# Editing a nanobody against 4-oxalocrotonate tautomerase

Target, bacterial 4-oxalocrotonate tautomerase: MPHIVVHLSGQPDAALTRKTVDTVAELTQSVLGKQLPVIAVTVQYIAADAWFIGGQSLAALGKSAFHLDISITDETNTKAEKARYLREVHAAMARLRPDLHEVSYIHVIDARGAAYGYGGKTQEYRHQQAGV

Starting nanobody binder, numbered sequentially: QVQLQESGGGLVQAGGSLRLSCAASGSSFKLIYTDWDRQAPGKQRELVATIFGFGSLLYADSVKGRFTISRDNAKNTVYLQMNSLKPEDTAVYYCNALVFSEERGSQEYWGQGTQVTVSS

Structure prediction before any mutation:
Amino acid sequence: MPHIVVHLSGQPDAALTRKTVDTVAELTQSVLGKQLPVIAVTVQYIAADAWFIGGQSLAALGKSAFHLDISITDETNTKAEKARYLREVHAAMARLRPDLHEVSYIHVIDARGAAYGYGGKTQEYRHQQAGV
Amino acid sequence: QVQLQESGGGLVQAGGSLRLSCAASGSSFKLIYTDWDRQAPGKQRELVATIFGFGSLLYADSVKGRFTISRDNAKNTVYLQMNSLKPEDTAVYYCNALVFSEERGSQEYWGQGTQVTVSS
């Protein structure tokens, strides 16, 4: 049941936002096997002169970047699936933004089921409710 | 491999309609999104509409209310219904898609384009 935060460099751009959200949601479903109705994505923009890689701003480098944090319930994805997710998301973002800096991070966060959830219920509760 | 083939272009009078098709063929794949772009002579290519694998839609402001993008999953075909056509809509229309497959991962594919000409 993923919670996803995406930071994009630059100024807000509605077309880029929609393509990013739908691309990330599709890859989260296709690569990690998550269910679309509970995939939550937020997008924030950070100005290129406020984002630094190697001590230089993206504005100075002439590059774009992204940062993606995804929280998933622990023990629900393998490391091979996570590695593929990193590759597929980075490749898709590079197509959306040709000047993408390779130092764009994806953090897959394995959350304890008893300490993570939505709708006021833990993932551990939902696991037990499904009879497992 | 995935291949995209456009069809449905042609000559039409202003106020008329055309329906473009973008047929996707190949082995086991999912469409992440499909764009219709257009390029008029001497102008930059511009995005016209997008349909996503989950059904979200996006339209350029210049075509909102006149164009409708849709998909037939059984045929792996994306359509662009163009109504109330104007001479300014004259362009070569291209489909392109971001595609996911287990074998190749995410890959981008393009069609060859189809001419739309709107006479005044």
């Amino acid at each position: 049941m993923p919670h996803i935060v995406v930071h994009l460099s630059g100024q807000p751009d509605a077309a880029l936002t929609r393509k990013t959200v739908d691309t990330v949601a599709e890859l989260t479903q296709s690569v990690l096997g998550k269910q679309l109705p509970v995939i939550a994505v937020t997008v924030q923009y950070i100005a290129a002169d406020a984002w630094f890689i190697g001590g230089q701003s993206l504005a100075a480098l002439g590059k774009s970047a992204f940062h993606l944090d995804i929280s998933i319930t622990d023990e629900t994805n393998t490391k091979a699936e996570k590695a593929r997710y990193l590759r597929e998301v980075h490749a898709a973002m590079a197509r959306l933004r040709p000047d993408l800096h390779e130092v764009s991070y994806i953090h897959v966060i394995d959350a304890r089921g008893a300490a993570y959830g939505y709708g006021g219920k833990t993932q551990e509760y939902r696991h037990q409710q499904a009879g497992v | 491999q995935v291949q995209l083939q456009e069809s449905g272009g042609g000559l039409v009078q202003a106020g008329g309609s055309l329906r473009l098709s973008c047929a996707a063929s190949g082995s086991s794949f999912k469409l992440i999104y499909t764009d219709w772009d257009r390029q008029a002579p001497g102008k930059q290519r511009e995005l016209v509409a997008t349909i996503f694998g989950f059904g979200s839609l996006l339209y350029a402001d210049s075509v909102k209310g006149r164009f409708t993008i849709s998909r037939d999953n059984a045929k792996n075909t994306v359509y662009l219904q163009m109504n109330s056509l104007k001479p300014e809509d004259t362009a070569v229309y291209y489909c392109n898609a971001l595609v996911f497959s287990e074998e190749r991962g995410s890959q981008e594919y393009w069609g060859q384009g189809t001419q739309v000409t709107v006479s005044s």

All structures and binding outcomes here are predictions, with no experimental measurements behind them.

## Tyr33 to Phe, Glu102 to Gln, Glu108 to Gln

Q: If these binder edits were adopted, would they be worth keeping?

A: Yes, predicted binding improves, and this variant becomes the parent sequence. Phe33, in CDR1, keeps tyrosine's contact with target Leu96 and adds Lys19. In CDR3, Gln102 trades a salt bridge to target Arg84 for a hydrogen bond and also bonds to the target's Ser30 backbone. Position 108 still only grazes target Arg95, while binder Gln107 gains a hydrogen bond to it. No single edit can take the credit.

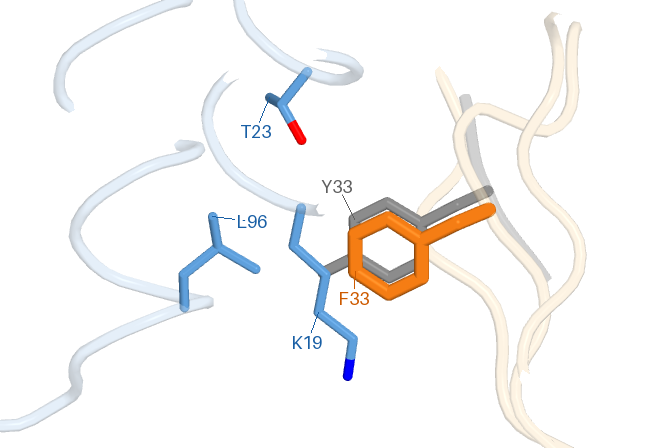
Tyr33 to Phe beside target Lys19, Thr23 and Leu96, with the old side chain gray, the new one orange and target residues blue. Here and below, any dashes link polar atoms that lie close in one sampled model; the text follows the consensus of the predictions, so the two can differ.

## Ser101 to Lys

Q: Suppose Ser101 to Lys were introduced into the binder. What would happen to binding?

A: It is predicted to weaken. Serine in this CDR3 position only brushes target Arg84. Lysine makes a backbone hydrogen bond there, but binder Gln107 loses its bond to target Arg95. A positive charge may be unwelcome near arginine.

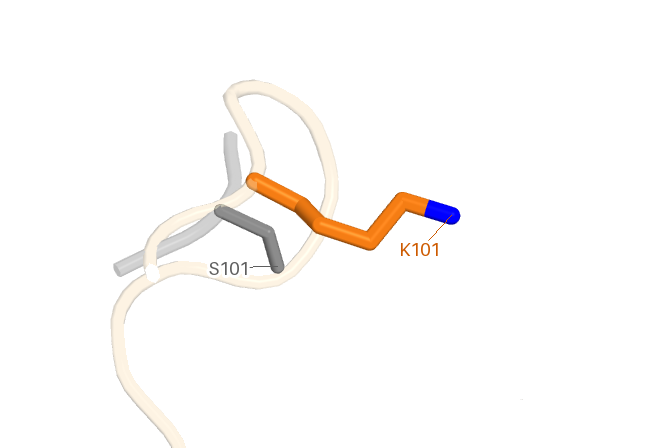
Ser101 to Lys, with no target residue close enough to draw.

## Lys30 to Met, Phe33 to Trp

Q: Would these edits leave the binder binding any differently from the parent sequence?

A: Yes, much more weakly in the prediction. In CDR1, Met30 replaces a salt bridge to target Glu26 with packing. Trp33 retains target Lys19 and Leu96 and adds a hydrogen bond to Thr23. Either the lost polar contact or the larger ring could be responsible.

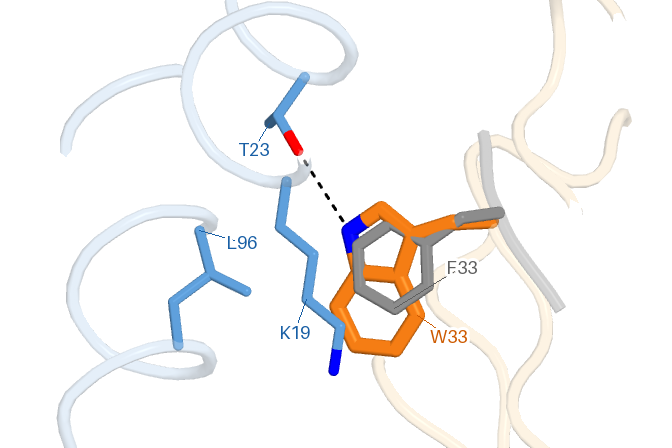
Phe33 to Trp with target Lys19, Thr23 and Leu96.

## Phe33 to Thr, Asp35 to Gly, Gln102 to Val

Q: Would this combination be worth adopting?

A: No, predicted binding declines sharply, and no reliable bound arrangement emerges. The edits remove the ring against target Lys19 and Leu96, the acid paired with Lys19, and the amide bonded to target Ser30 and Arg84. Their separate costs are unknown.

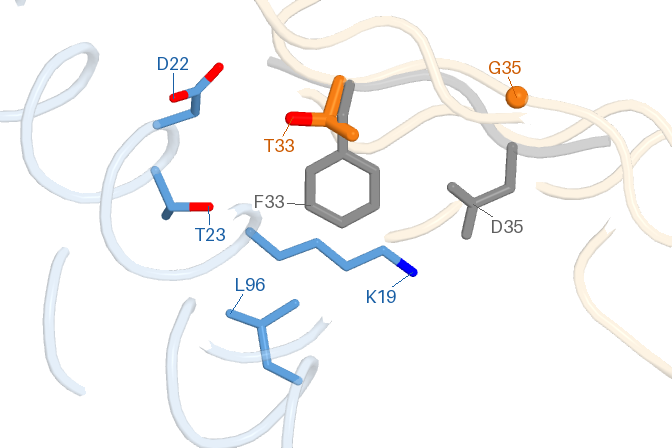
Phe33 to Thr and Asp35 to Gly, laid onto the earlier pose, with target Lys19, Asp22, Thr23 and Leu96.

## Ser56 to Lys

Q: Suppose the binder carried Ser56 to Lys. How would binding respond?

A: It would probably weaken. Serine in CDR2 hydrogen-bonds to target Arg18. Lysine lies against that arginine instead, bringing two positive charges together, a plausible source of repulsion.

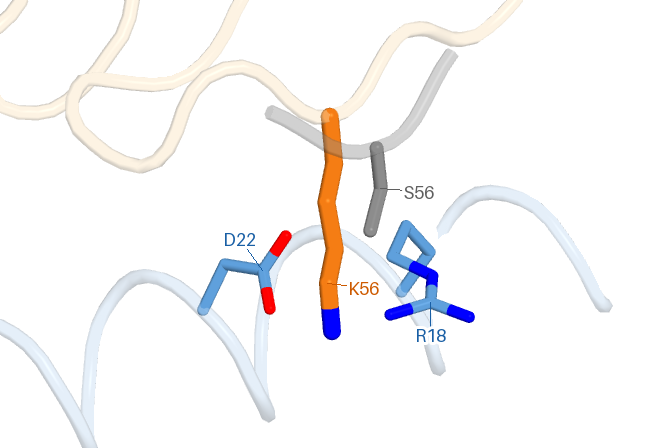
Ser56 to Lys with target Arg18 and Asp22.

## Lys30 to Asn

Q: Would Lys30 to Asn change how well the binder holds the target?

A: Yes, it is predicted to bind much more strongly, and this variant becomes the parent sequence. The salt bridge to target Glu26 gives way to a hydrogen bond. A short, neutral amide may suit this spot better than a long, flexible lysine. The contacts alone do not explain so large a gain, since binder Leu98 also loses target Thr23 and binder Gln107 loses its bond to target Arg95.

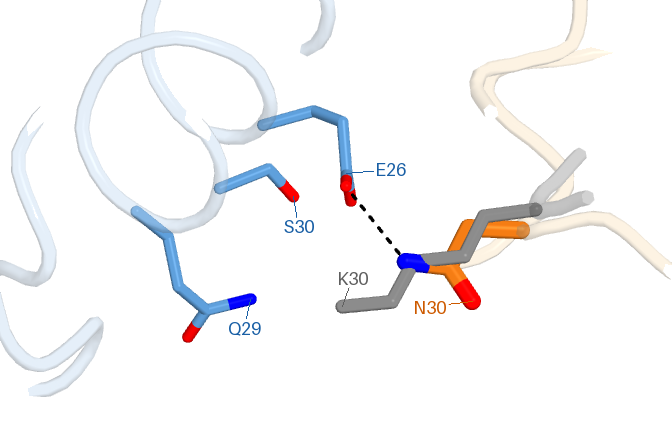
Lys30 to Asn with target Glu26, Gln29 and Ser30.

## Asp35 to Trp, Ser56 to Asp

Q: If both edits were made, would they be worth keeping?

A: No, computed binding declines. Trp35 finds no lasting contact to replace the salt bridge with target Lys19, while Asp56 turns a hydrogen bond with target Arg18 into a salt bridge. Binder Ile32 and Gly53 gain contact with target Asp22, and binder Phe100 replaces Phe54 against target Glu26. The two edits' effects cannot be separated here.

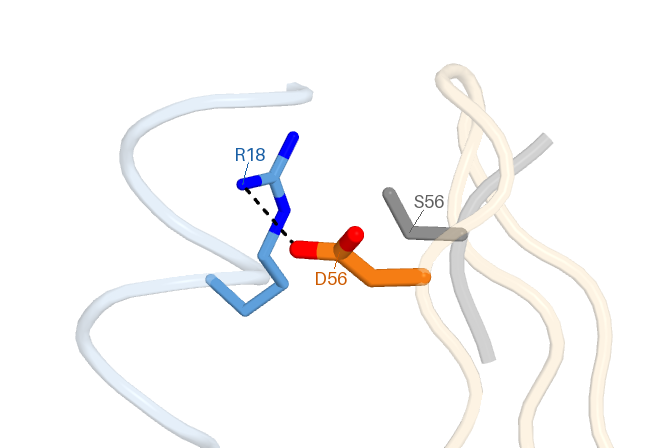
Ser56 to Asp with target Arg18.

## Gln107 to Gly

Q: Suppose Gln107 to Gly were introduced. What would happen to binding?

A: It is expected to weaken greatly. Both residues only skim target Arg95, so the contacts offer no explanation. Glycine may make CDR3 too flexible to hold its binding shape.

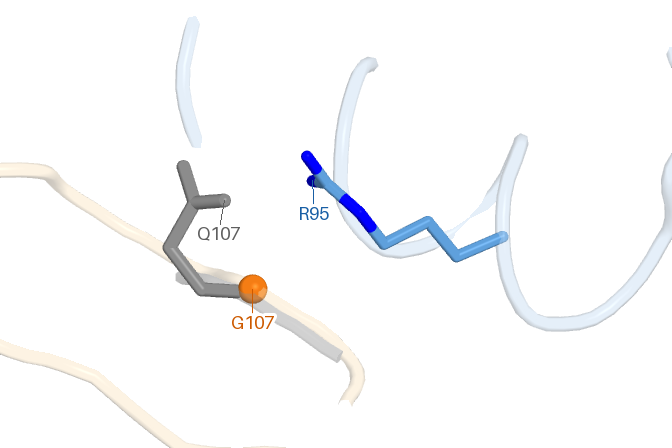
Gln107 to Gly with target Arg95.

## Leu58 to Tyr, Gly105 to Tyr, Ser106 to Thr

Q: Would this variant bind any differently from the parent sequence?

A: Yes, far more weakly by prediction, with no trustworthy placement on the target. In the parent sequence, Leu58 rests on target Ala15 and Arg18, Gly105 grazes target Arg84 and Glu88, and the Ser106 backbone bonds to target Glu88 and Arg95. Two added aromatic rings may crowd the interface.

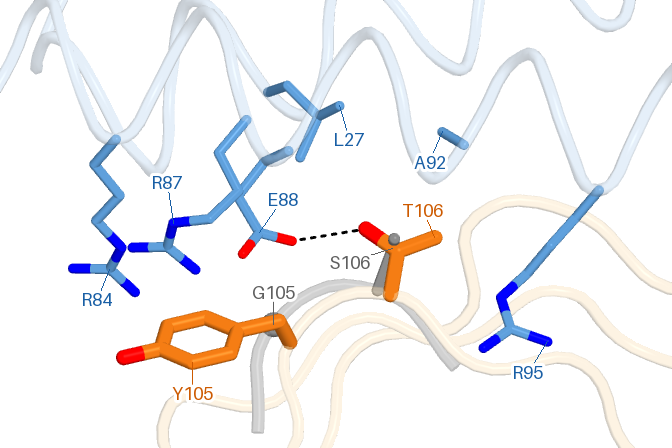
Ser106 to Thr and Gly105 to Tyr with target Leu27, Arg84, Arg87, Glu88, Ala92 and Arg95.

## Phe52 to Asn

Q: If Phe52 to Asn were adopted, would it earn its place?

A: No, modelled binding falls steeply. This CDR2 phenylalanine covers target Arg18, Lys19 and Asp22. Asparagine reaches only Asp22, albeit with a hydrogen bond, and binder Phe54 loses much of its packing. The position probably needs a sizeable nonpolar group against the carbon stems of these charged residues.

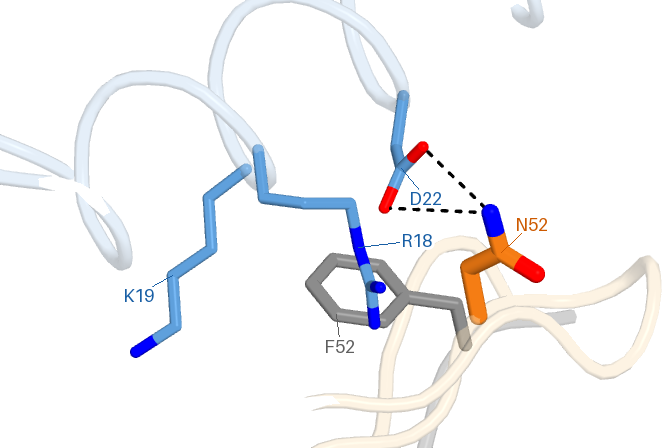
Phe52 to Asn with target Arg18, Lys19 and Asp22.

## Phe33 to Leu, Phe54 to Val

Q: Suppose the binder took both edits. How would it fare?

A: Its predicted binding would weaken greatly. Leu33 keeps target Lys19 but loses Leu96, and Val54 keeps target Asp22, Glu26 and Leu36 but loses Ala25. Hydrogen bonds from binder Asn30 and Gln102 also disappear, despite gains elsewhere. Smaller side chains may cover these helical surfaces less well.

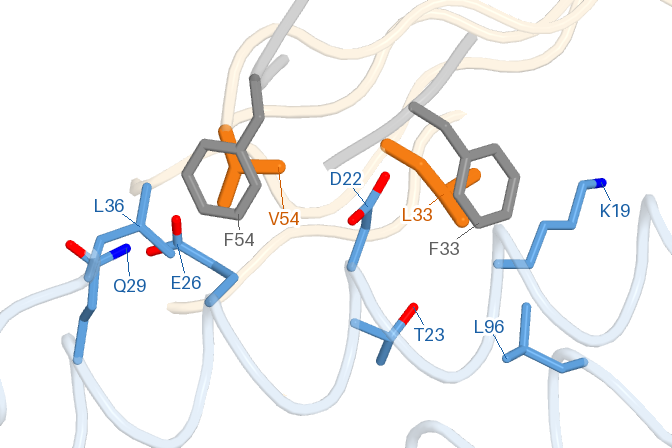
Phe54 to Val and Phe33 to Leu with target Lys19, Asp22, Thr23, Glu26, Gln29, Leu36 and Leu96.

## Ser56 to Ile

Q: Would Ser56 to Ile make any difference to binding?

A: Yes, the model has it binding much more weakly. Isoleucine presses against target Arg18 without serine's hydrogen bond, and new contacts from binder Leu98 and Ser106 do not compensate. As with lysine, the added bulk may fit poorly.

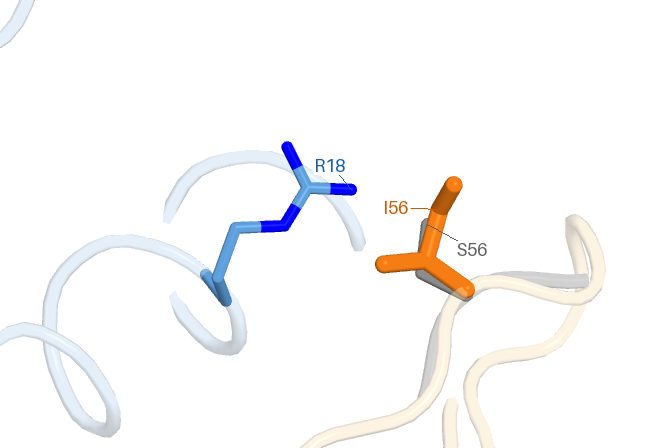
Ser56 to Ile with target Arg18.

## Thr50 to Asp

Q: Would Thr50 to Asp be worth keeping?

A: No, predicted binding drops sharply. This CDR2 threonine only brushes target Lys19, and aspartate brushes Lys19 and Ala15 without forming a salt bridge. The contacts explain little, though an unpaired charge could be costly to shield from water.

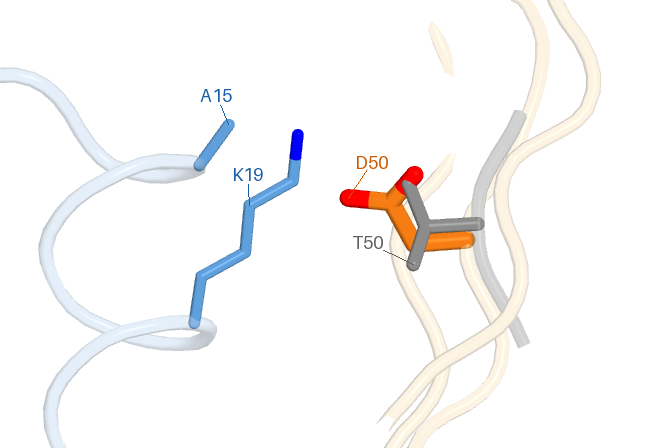
Thr50 to Asp with target Ala15 and Lys19.

## Phe54 to Tyr, Phe100 to Leu, Gln102 to Asp

Q: Suppose all three were introduced. What would happen to binding?

A: It would likely weaken a great deal. Tyr54 hydrogen-bonds to target Asp22 but leaves Ala25 and Glu26. Leu100 keeps target Leu27 and adds Glu88 but gives up Ser30 and Val31. Asp102 replaces hydrogen bonds to target Ser30 and Arg84 with a salt bridge to Arg84. Lost packing may outweigh the new polar contacts, though no edit is isolated.

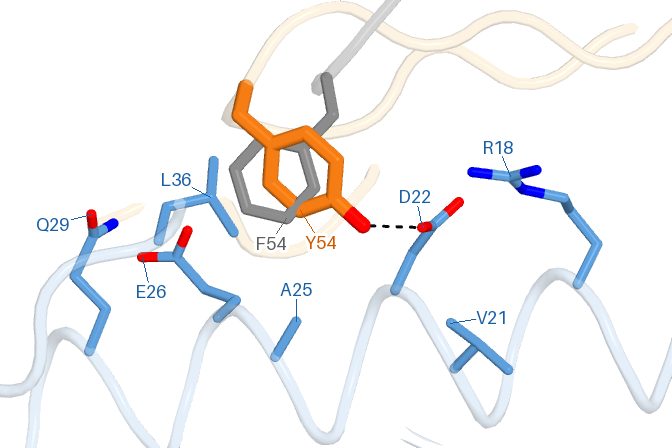
Phe54 to Tyr with target Arg18, Val21, Asp22, Ala25, Glu26, Gln29 and Leu36.

## Phe33 to Asp, Ser106 to Met

Q: Would this pair bind the target differently from the parent sequence?

A: Yes, much more weakly, as computed. Asp33 abandons target Lys19 and Leu96 and sits near the like charge of target Asp22. Met106 gains packing on target Thr23, Glu26, Leu27 and Ala92 but loses the backbone bond to Glu88, and binder Ile32 leaves target Thr23. Repulsion and displacement could both contribute.

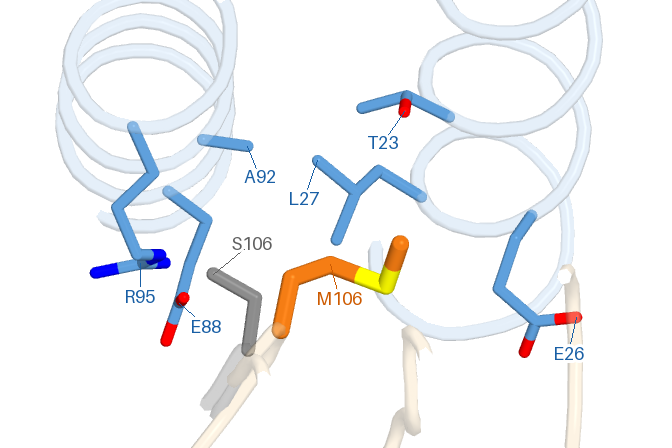
Ser106 to Met with target Thr23, Glu26, Leu27, Glu88, Ala92 and Arg95.

## Asn30 to Gly, Ser101 to Thr, Gly105 to Leu

Q: If these edits were adopted, would they help binding?

A: No, predicted binding declines steeply, and the complex cannot be modelled with confidence. Gly30 lacks the amide that bonded to target Glu26, while the other edits enlarge CDR3 residues that only grazed the target around Arg84. Any of the three could be responsible.

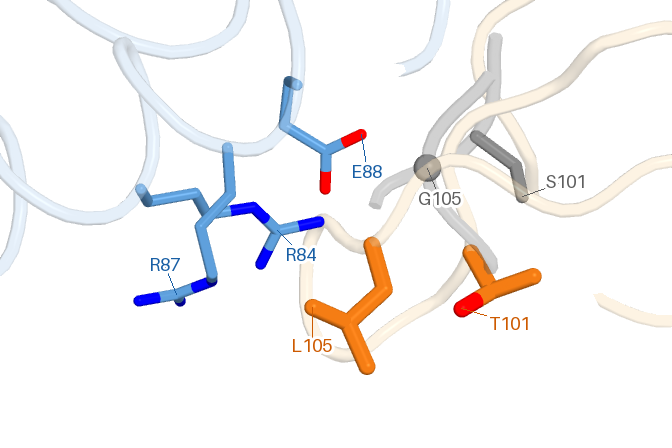
Gly105 to Leu and Ser101 to Thr with target Arg84, Arg87 and Glu88.

## Ser56 to Asp

Q: Suppose Ser56 to Asp were introduced alone. What would binding do?

A: It would probably weaken. Aspartate upgrades serine's hydrogen bond with target Arg18 to a salt bridge, but also approaches target Asp22. With opposite target charges so close, either charge on the binder may meet repulsion.

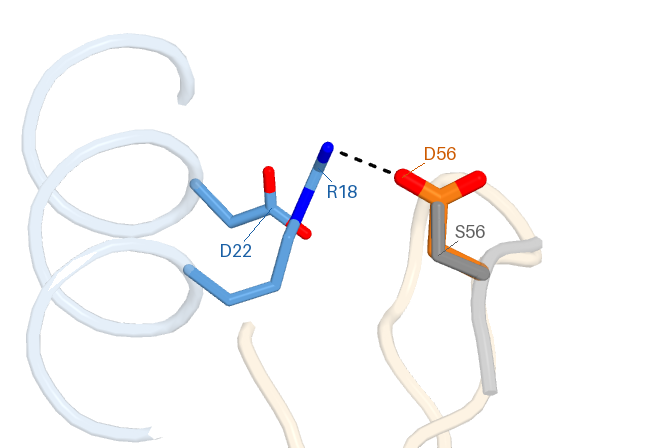
Ser56 to Asp with target Arg18 and Asp22.

## Phe52 to Met, Ser106 to Val

Q: Would these edits leave the binder binding any differently?

A: Yes, more strongly in the prediction, and both are carried forward. Met52 preserves the packing on target Arg18, Lys19 and Asp22. Val106 loses the backbone bond to target Arg95, keeps the one to Glu88, and nestles against Leu27, Glu88 and Ala92. Binder Asn30 gains a bond to target Ser30, binder Thr50 settles on target Lys19, and binder Ser56 shifts from bonding to packing with target Arg18. Added nonpolar contact may explain the gain, but neither edit is tested alone.

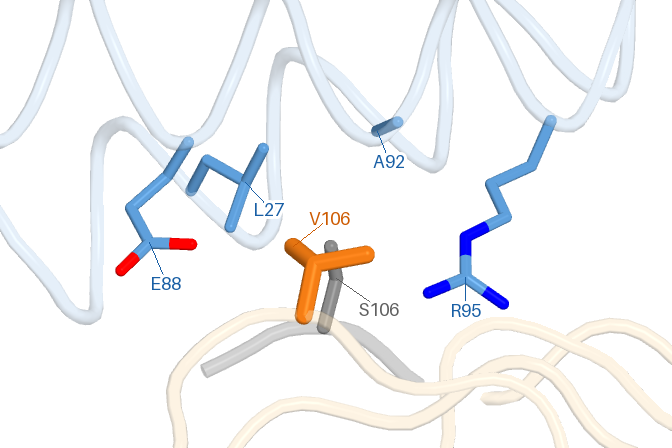
Ser106 to Val with target Leu27, Glu88, Ala92 and Arg95.

## The resulting design

This last variant is the best overall, with a confidently modelled interface and much stronger predicted binding than the start. It carries Lys30 to Asn, Tyr33 to Phe, Phe52 to Met, Glu102 to Gln, Ser106 to Val and Glu108 to Gln.

Final binder: QVQLQESGGGLVQAGGSLRLSCAASGSSFNLIFTDWDRQAPGKQRELVATIMGFGSLLYADSVKGRFTISRDNAKNTVYLQMNSLKPEDTAVYYCNALVFSQERGVQQYWGQGTQVTVSS

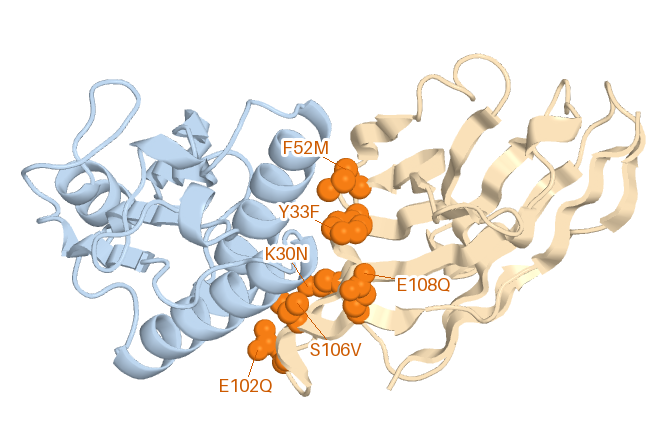
The whole final complex, with the target pale blue, the binder pale orange and side chains that differ from the start as orange spheres.

## What this target wants from a binder

The predictions favor nonpolar side chains laid across the target's helices. These are binder Phe33 on target Lys19 and Leu96, Met52 or Phe52 on target Arg18, Lys19 and Asp22, Phe54 on target Asp22, Ala25, Glu26 and Leu36, Phe100 around target Leu27 and Val31, and Val106 by target Leu27 and Ala92. Binder Ile32 and Leu58 extend this packing. Much of the evidence comes from combined edits, so individual preferences are tentative.

Among polar binder residues, the predictions favor Asn30 beside target Glu26, the clearest single gain, along with Gln102 at target Ser30 and Arg84, Asp35 paired with target Lys19, and a small, neutral Ser56 beside target Arg18.

They disfavor new charges at binder positions 50, 56 and 101, isoleucine at 56, a short polar residue at 52, glycine at 107 and, less certainly, bulk at 105. On this target, an extra salt bridge or hydrogen bond does not by itself ensure better predicted binding.